A solvent-exposed tryptophan, lying just ahead of the active-site cysteines, is the landmark of this site on thioredoxin from Pezizomycotina. A 66-residue helical minibinder was modelled against it and mutated, with each mutant built on and compared with the running best. All structures were computed, and every verdict on binding is a prediction drawn from the modelled interface rather than a measurement.

Target sequence: MASSGVHNLQAHNSKADFDSARAETGTLMVVDFFATWCGPCKAIAPQVVKMSSTYPSARFYKIDVDEVPEVAQELSIRAMPTFVLFKDGQEVATVVGANPTALEAAIKQHV

Starting binder: ESRAERYLRRFIREAYEAAREAKSEEEYMRLIEEVLEEIPLSPEESEEMYKKMAQWIWRQEMRRRQ

The predicted pose of the binder on its target:
């Protein structure tokens, strides 16, 4: 069952929850790496929410890089926002920066 | 890529370079303040945002070295 909306992975087991979500097969997983102090992250967020409604078969998550630094380190996140797309546990795309056109194109390609 | 995106990318690159050179977070943040003098600020991309981004980069780089 595909979920709508953007799921926040800020629980105390957020690394484990991320690994479990990434392991799910059959659907595209879109992960928004953000920070609360990041203006461009805030600016693109409404468009990401709209995309979650437009592509309901994709699963959308966000990760606060200050709360879960180990996941950001593992994926070599160097700037915010960065969007990483997974399908069947594999990274299939990365979009660096608040570029909604590039993000939506990547989502369309992999859903 | 907009002009704002190019300034942000430049800032990030210089912050990583400063993190490699600085011997302490205090020295690093002084280098960051020098870089910020050349960056156009806006309400959305404030000095506070850039400093927090720089601090995050420093912490990630220190984690990587351990």
């Amino acid at each position: 069952m595909a979920s709508s909306g953007v799921h926040n992975l800020q629980a105390h087991n957020s690394k484990a929850d991320f690994d479990s979500a990434r392991a799910e097969t059959g659907t595209l997983m879109v992960v928004d790496f953000f920070a609360t102090w990041c203006g461009p992250c805030k600016a693109i967020a409404p468009q990401v929410v709209k995309m979650s409604s437009t592509y309901p078969s994709a699963r959308f998550y966000k990760i606060d890089v200050d709360e879960v630094p180990e996941v950001a380190q593992e994926l070599s996140i160097r700037a915010m926002p960065t969007f990483v797309l997974f399908k069947d546990g594999q990274e299939v795309a990365t979009v660096v920066g608040a570029n909604p056109t590039a993000l939506e194109a990547a989502i369309k390609q992999h859903v | 890529e907009s002009r704002a995106e190019r300034y942000l990318r430049r800032f990030i690159r210089e912050a990583y370079e400063a993190a490699r050179e600085a011997k302490s977070e205090e020295e690093y943040m002084r280098l960051i303040e020098e870089v910020l003098e050349e960056i156009p600020l806006s309400p959305e991309e404030s000095e506070e945002m850039y400093k927090k981004m720089a601090q995050w980069i420093w912490r990630q780089e220190m984690r990587r070295r351990q």

Initially, the binder's third helix lay against target Trp37, with binder Trp56 also reaching target Val65, Arg78 and Met80. The first helix met target Arg78 through Tyr16.

The first mutant combined L8Y, Y16F and M53Y. Leu8 had grazed target Pro40, Tyr16 had packed against target Arg78 and hydrogen-bonded to its backbone, and Met53 had rested on target Trp37. The set was predicted to be beneficial and became the running best. Tyr8 made no steady contact and Phe16 kept only the packing, but Tyr53 spanned target Trp37 and Met80 and bonded to the backbones of Arg78 and Met80. That added reach plausibly contributed, although no mutation was isolated.

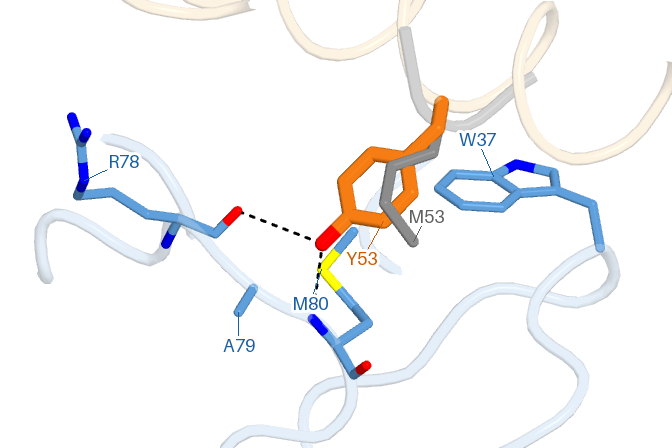
M53Y beside target Trp37, Arg78, Ala79 and Met80, with the old side chain gray, the new one orange and target residues blue. Dashes in these pictures mark polar contacts in a single prediction; some don't hold up in repeat predictions, and the text doesn't count them.

F16M, Y53R and Q60M replaced the ring on target Arg78, the new tyrosine, and a glutamine whose backbone bonded to target Gln73. Together they were predicted to be severely damaging. No reliable pose emerged, but placing a positive charge between hydrophobic side chains and near target Arg78 may have been costly.

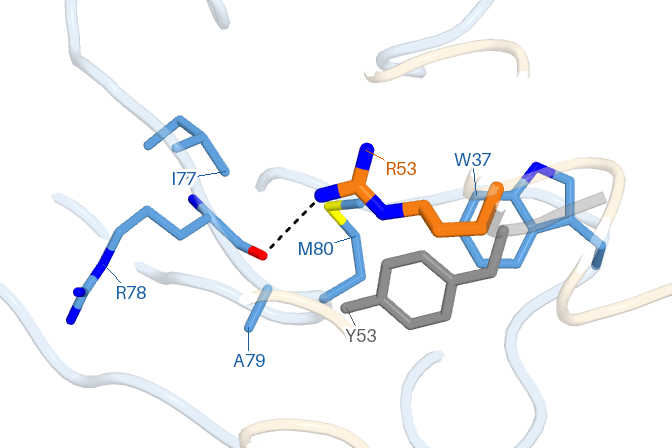
Y53R with target Trp37, Ile77, Arg78, Ala79 and Met80.

F16W and Q60T revisited the positions touching target Arg78 and Gln73. This pair was predicted to be advantageous and was carried forward. Trp16 packed on target Arg78 and restored the bond to its backbone, while Thr60 only brushed Gln73. Binder Tyr53 and Trp56 lost backbone bonds to target Arg78 and Val65, respectively, though Trp56 gained packing on Arg78. An indole offers both a broad face and a hydrogen-bond donor, which may suit this arginine.

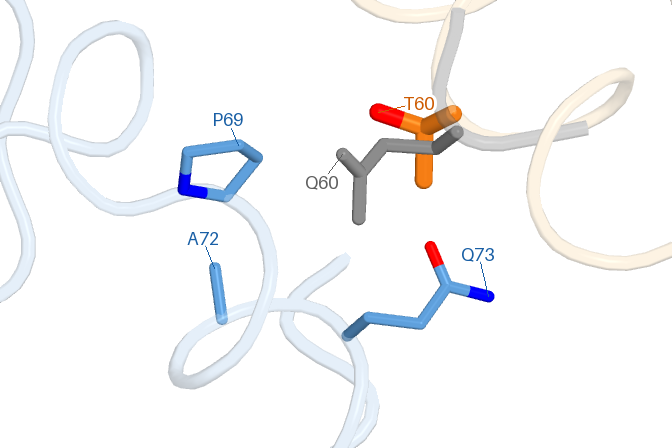
Q60T near target Pro69, Ala72 and Gln73.

Y53T and R63Q removed the tyrosine spanning target Trp37 and Met80 and an arginine lying against target Pro69 and Gln73. The predicted effect was strongly deleterious. Thr53 touched only Trp37, and Gln63 traded packing for a hydrogen bond to Gln73. Threonine was probably too short to reach Met80, and it is also a poor helix former.

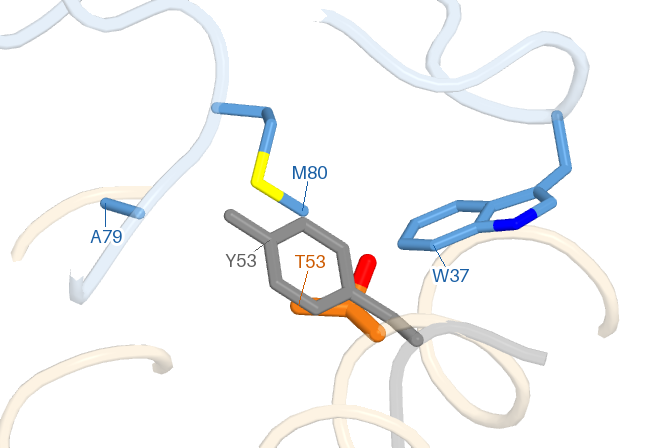
Y53T with target Trp37, Ala79 and Met80.

M49L and Y53F altered two residues that packed on target Trp37, the tyrosine also bonding to the target's Met80 backbone. These conservative mutations were predicted to be highly damaging. Both new residues still met Trp37 and Phe53 reached Met80, but the hydrogen bond disappeared and binder Tyr8 left target Pro40. A rigid ring may fit poorly here without its polar anchor, although the branched leucine could equally have been responsible.

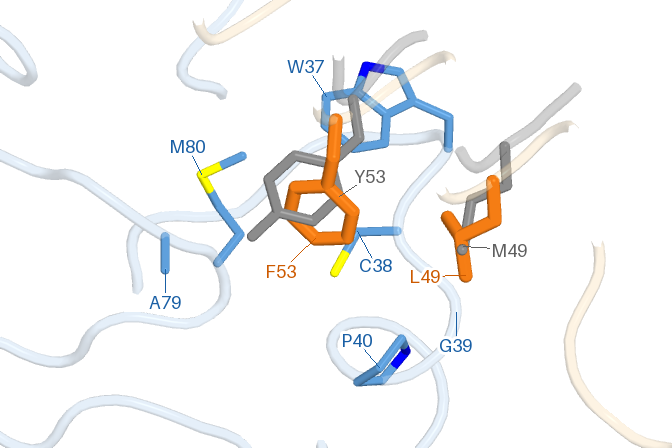
Y53F and M49L with target Trp37, Cys38, Gly39, Pro40, Ala79 and Met80.

Y8L and T60Q restored two starting residues, alongside I39A in a binder loop. In the running best, Tyr8 packed on target Pro40 and bonded to the Met80 backbone, Thr60 skimmed Gln73, and Ile39 had no steady partner. The combination was predicted to be beneficial and became the new running best. Leu8 kept the Pro40 packing, while Ala39 and Gln60 made no lasting contact, so the contacts did not explain the gain.

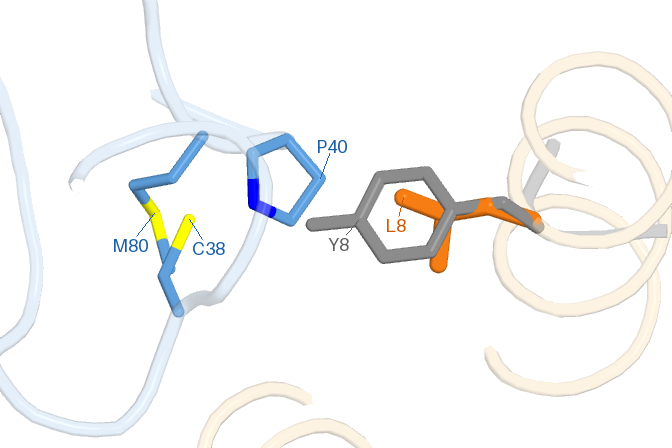
Y8L beside target Cys38, Pro40 and Met80.

R59S and R63Q replaced two arginines on the third helix, the former salt-bridged to target Asp66 and the latter packed on Pro69 and Gln73. The mutant was predicted to be severely deleterious and could not be placed with confidence. Serine offers neither the charge nor the length to pair with Asp66, a likely part of the cost.

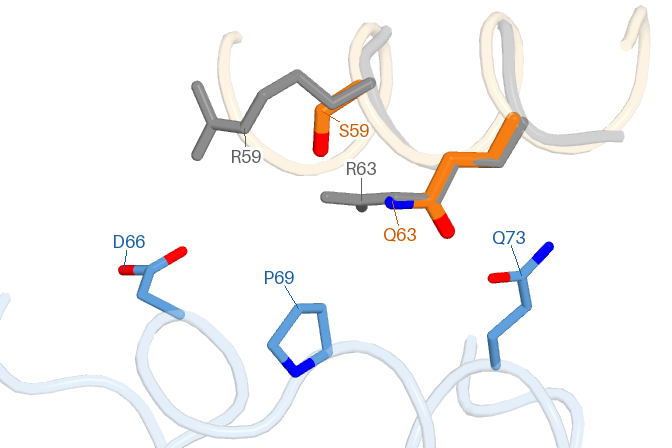
R63Q and R59S laid onto the earlier design's pose, with target Asp66, Pro69 and Gln73.

R59T and R63N exchanged the same arginines, and their contacts with target Asp66, Pro69 and Gln73, for other small polar residues. The prediction was heavily damaging, again without a dependable pose. Short, uncharged side chains appeared ill suited to this acidic edge of the site, though the two positions were not separated.

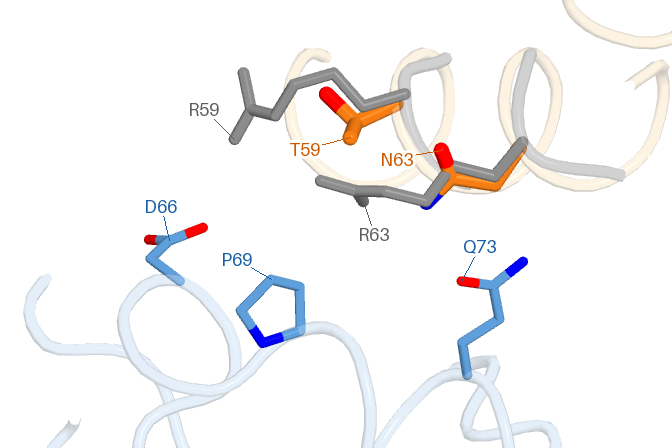
R63N and R59T laid onto the earlier design's pose, with target Asp66, Pro69 and Gln73.

Y53M and W56F changed the central aromatics: Tyr53, on target Trp37 and Met80, and Trp56, which lay among target Trp37, Val65, Ile77, Arg78 and Met80. The pair was predicted to be tolerated, leaving the running best unchanged. Phe56 kept all of the tryptophan's partners, and Met53 packed on target Trp37, Ala79 and Met80. The tyrosine's hydrogen bond thus seemed dispensable here, perhaps because a flexible side chain filled the space.

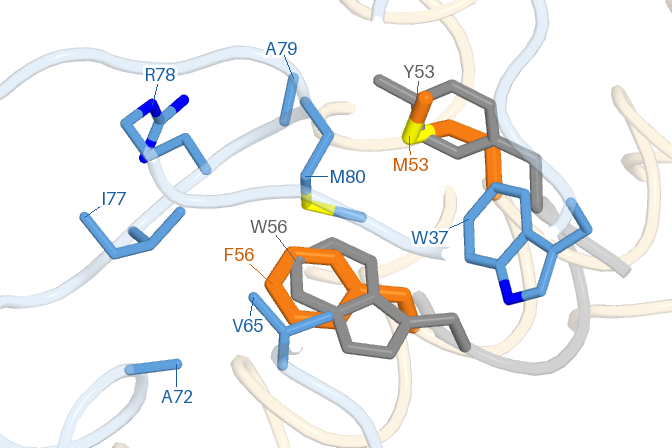
W56F and Y53M with target Trp37, Val65, Ala72, Ile77, Arg78, Ala79 and Met80.

L8K, W56Y and R63M affected the leucine on target Pro40, the central tryptophan, and the arginine on target Pro69 and Gln73. They were predicted to be strongly deleterious, and no trustworthy pose was found. Since phenylalanine had been accepted at position 56, a hydroxyl in that largely nonpolar pocket was one suspect; a charge beside Pro40 was another.

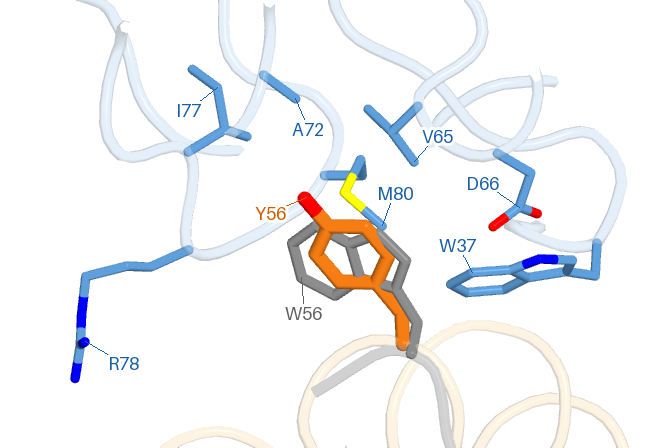
W56Y laid onto the earlier design's pose, with target Trp37, Val65, Asp66, Ala72, Ile77, Arg78 and Met80.

W16D, K52Y and R63N replaced residues resting, respectively, on target Arg78, Trp37, and Pro69 with Gln73. This set was predicted to be very damaging, and its placement was uncertain. Aspartate might in principle pair with Arg78, but it lacks the indole's packing surface and backbone-directed donor. The other two mutations may have shared the blame.

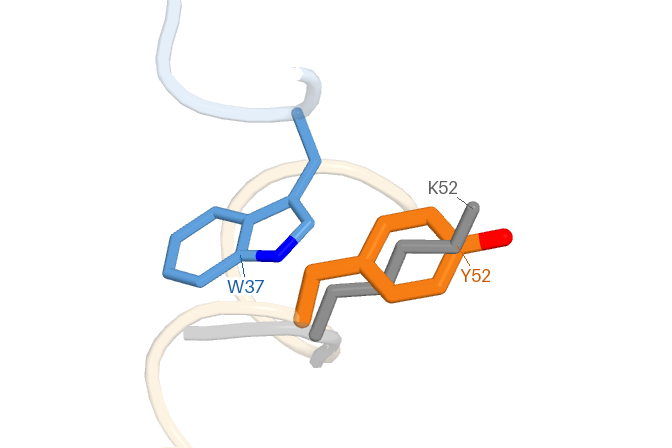
K52Y laid onto the earlier design's pose, beside target Trp37.

Y7E, W16Y and Y53M changed a tyrosine without steady target contact, the tryptophan on target Arg78, and the tyrosine on Trp37 and Met80. The result was predicted to be markedly deleterious. Glu7 found no partner, Tyr16 packed without the backbone bond, and Met53 reached only Trp37. Binder Leu8 lost target Pro40, and Arg59 lost its salt bridge. Because Y53M had been tolerated in other company, the first-helix mutations may have unsettled the interface.

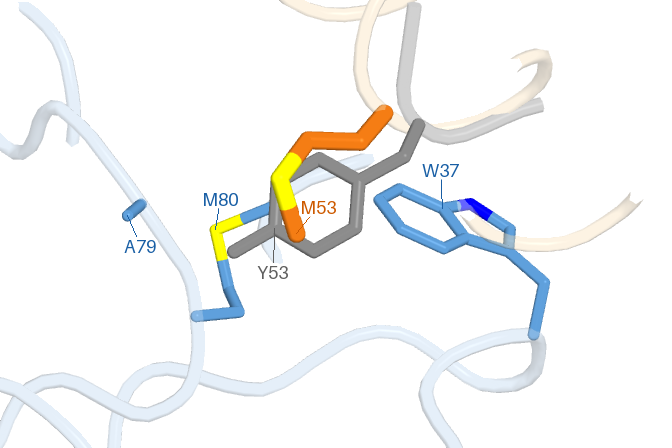
Y53M with target Trp37, Ala79 and Met80.

E5R, E45N and K52H replaced glutamates that faintly touched target Ala98 and the Gly39–Pro40 pair, respectively, and a lysine on target Trp37. They were predicted to be neutral and were not retained. Arg5 bonded to the Ala98 backbone, Asn45 stayed marginal, and His52 kept the Trp37 packing. Small gains at the rim may have been offset as binder Trp56 left target Ile77 and Arg63 left Pro69.

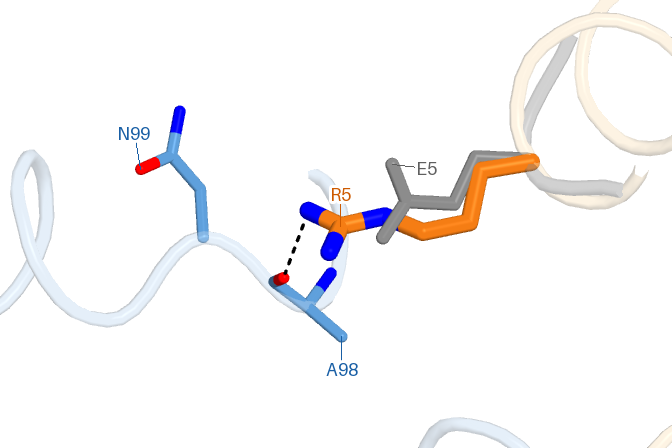
E5R near target Ala98 and Asn99.

W16Y, Y53W and R59K made like-for-like exchanges at the contacts with target Arg78, Met80 and Asp66, respectively. The trio was predicted to be severely damaging. Tyr16 kept both interactions with Arg78. Trp53 spread over target Trp37, Cys38, Ala79 and Met80 without the backbone bond, and Lys59 made no steady contact. Binder Ile12 and Trp56 also lost target Ala79 and Ile77, suggesting that the bulkier ring displaced its neighbours, on top of the missing salt bridge.

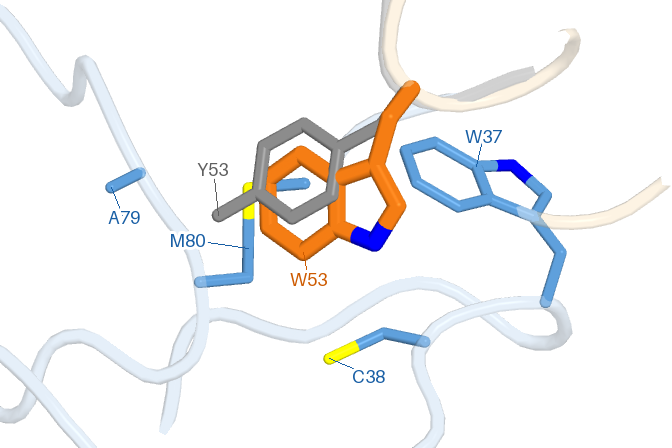
Y53W with target Trp37, Cys38, Ala79 and Met80.

E5V, E45S and R63M replaced the two rim glutamates and the arginine on target Pro69 and Gln73. The mutant was predicted to be tolerated but was not adopted. Val5 and Ser45 had no stable partners, Met63 packed on Gln73, and binder Leu8 slipped off target Pro40. Position 63 evidently did not require a charge, which pointed toward Arg59 as the larger loss in the double arginine mutants.

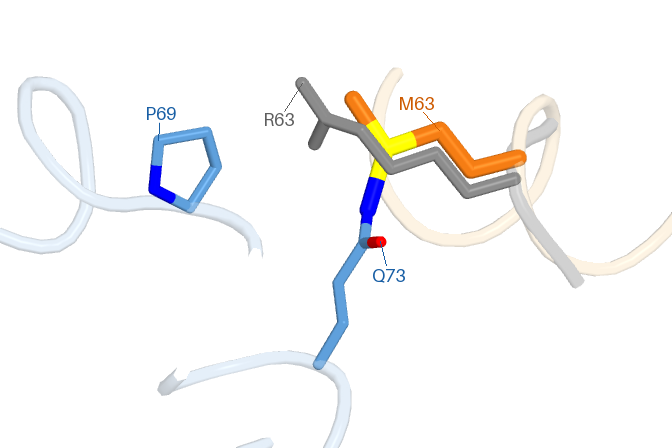
R63M beside target Pro69 and Gln73.

L8A, E45M and Y53M altered the leucine on target Pro40, the loop glutamate near it, and the tyrosine on target Trp37 and Met80. The predicted effect was neutral, and the running best stood. Ala8 lost contact, but Met45 packed on Pro40, possibly compensating. Met53 reached both Trp37 and Met80, as it had when previously tolerated.

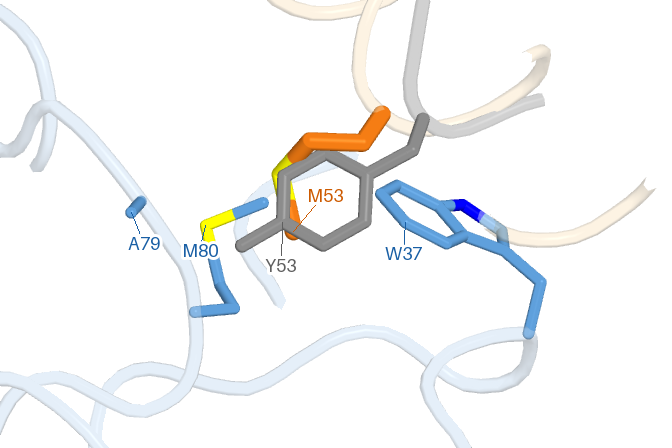
Y53M with target Trp37, Ala79 and Met80.

I12S, W16Y and W56Y replaced the isoleucine on target Ala79 and both tryptophans flanking target Arg78. They were predicted to be strongly deleterious. Ser12 bonded to the Arg78 backbone, while Tyr16 only packed on that residue. Tyr56 kept target Val65 and Met80 and bonded to the Ile77 backbone, but lost Trp37 and Arg78. New hydrogen bonds apparently could not replace the surrendered packing.

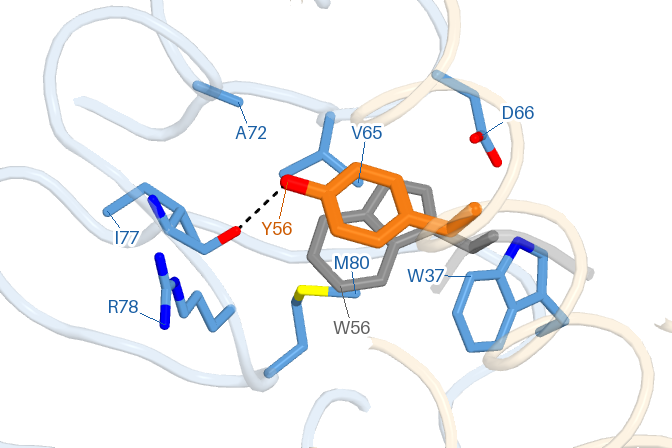
W56Y with target Trp37, Val65, Asp66, Ala72, Ile77, Arg78 and Met80.

E5D, I12V and K52R changed residues that grazed target Ala98, packed on Ala79 and lay against Trp37, respectively. The set was predicted to be neutral and was not kept. Asp5 made no steady contact, Val12 lightly touched target Arg78 and Ala79, and Arg52 retained the Trp37 packing. These positions seemed to have room for modest changes in size.

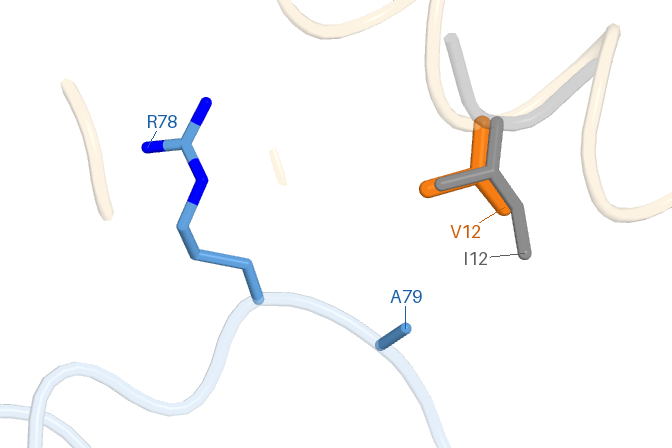
I12V near target Arg78 and Ala79.

The best design overall was therefore the sixth mutant, which differed from the start by Y16W, I39A and M53Y. Its interface was modelled with confidence and was predicted to be far more favorable than the original.

Final binder: ESRAERYLRRFIREAWEAAREAKSEEEYMRLIEEVLEEAPLSPEESEEMYKKYAQWIWRQEMRRRQ

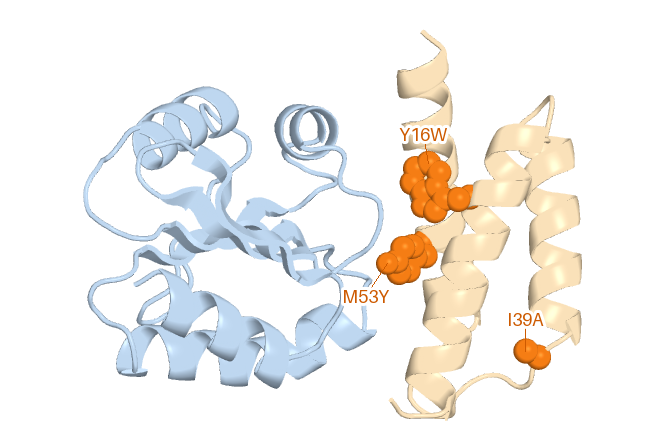
The final complex, with the target pale blue, the binder pale orange and side chains differing from the start shown as orange spheres.

Although mutations were always made in groups, the predictions favored a consistent pattern. At the centre, they favored a nonpolar aromatic at binder position 56, tryptophan or phenylalanine, against target Trp37, Val65 and Met80. Position 53 did best reaching both Trp37 and Met80, with tyrosine bonding to the backbone or methionine packing in its place. On either side, they favored Trp16 against target Arg78 and Arg59 paired with target Asp66. Supporting positions accepted more variety: isoleucine or valine at 12, lysine, arginine or histidine at 52, and arginine or methionine at 63, with leucine at 8 or methionine at 45 covering target Pro40.

The predictions argued against tyrosine at 56, replacing Trp16 or Arg59, short polar residues at 12 or 63, and threonine, arginine, phenylalanine or tryptophan at 53. Extra hydrogen bonds at the rim brought no predicted gain, and were a poor trade wherever central packing was lost.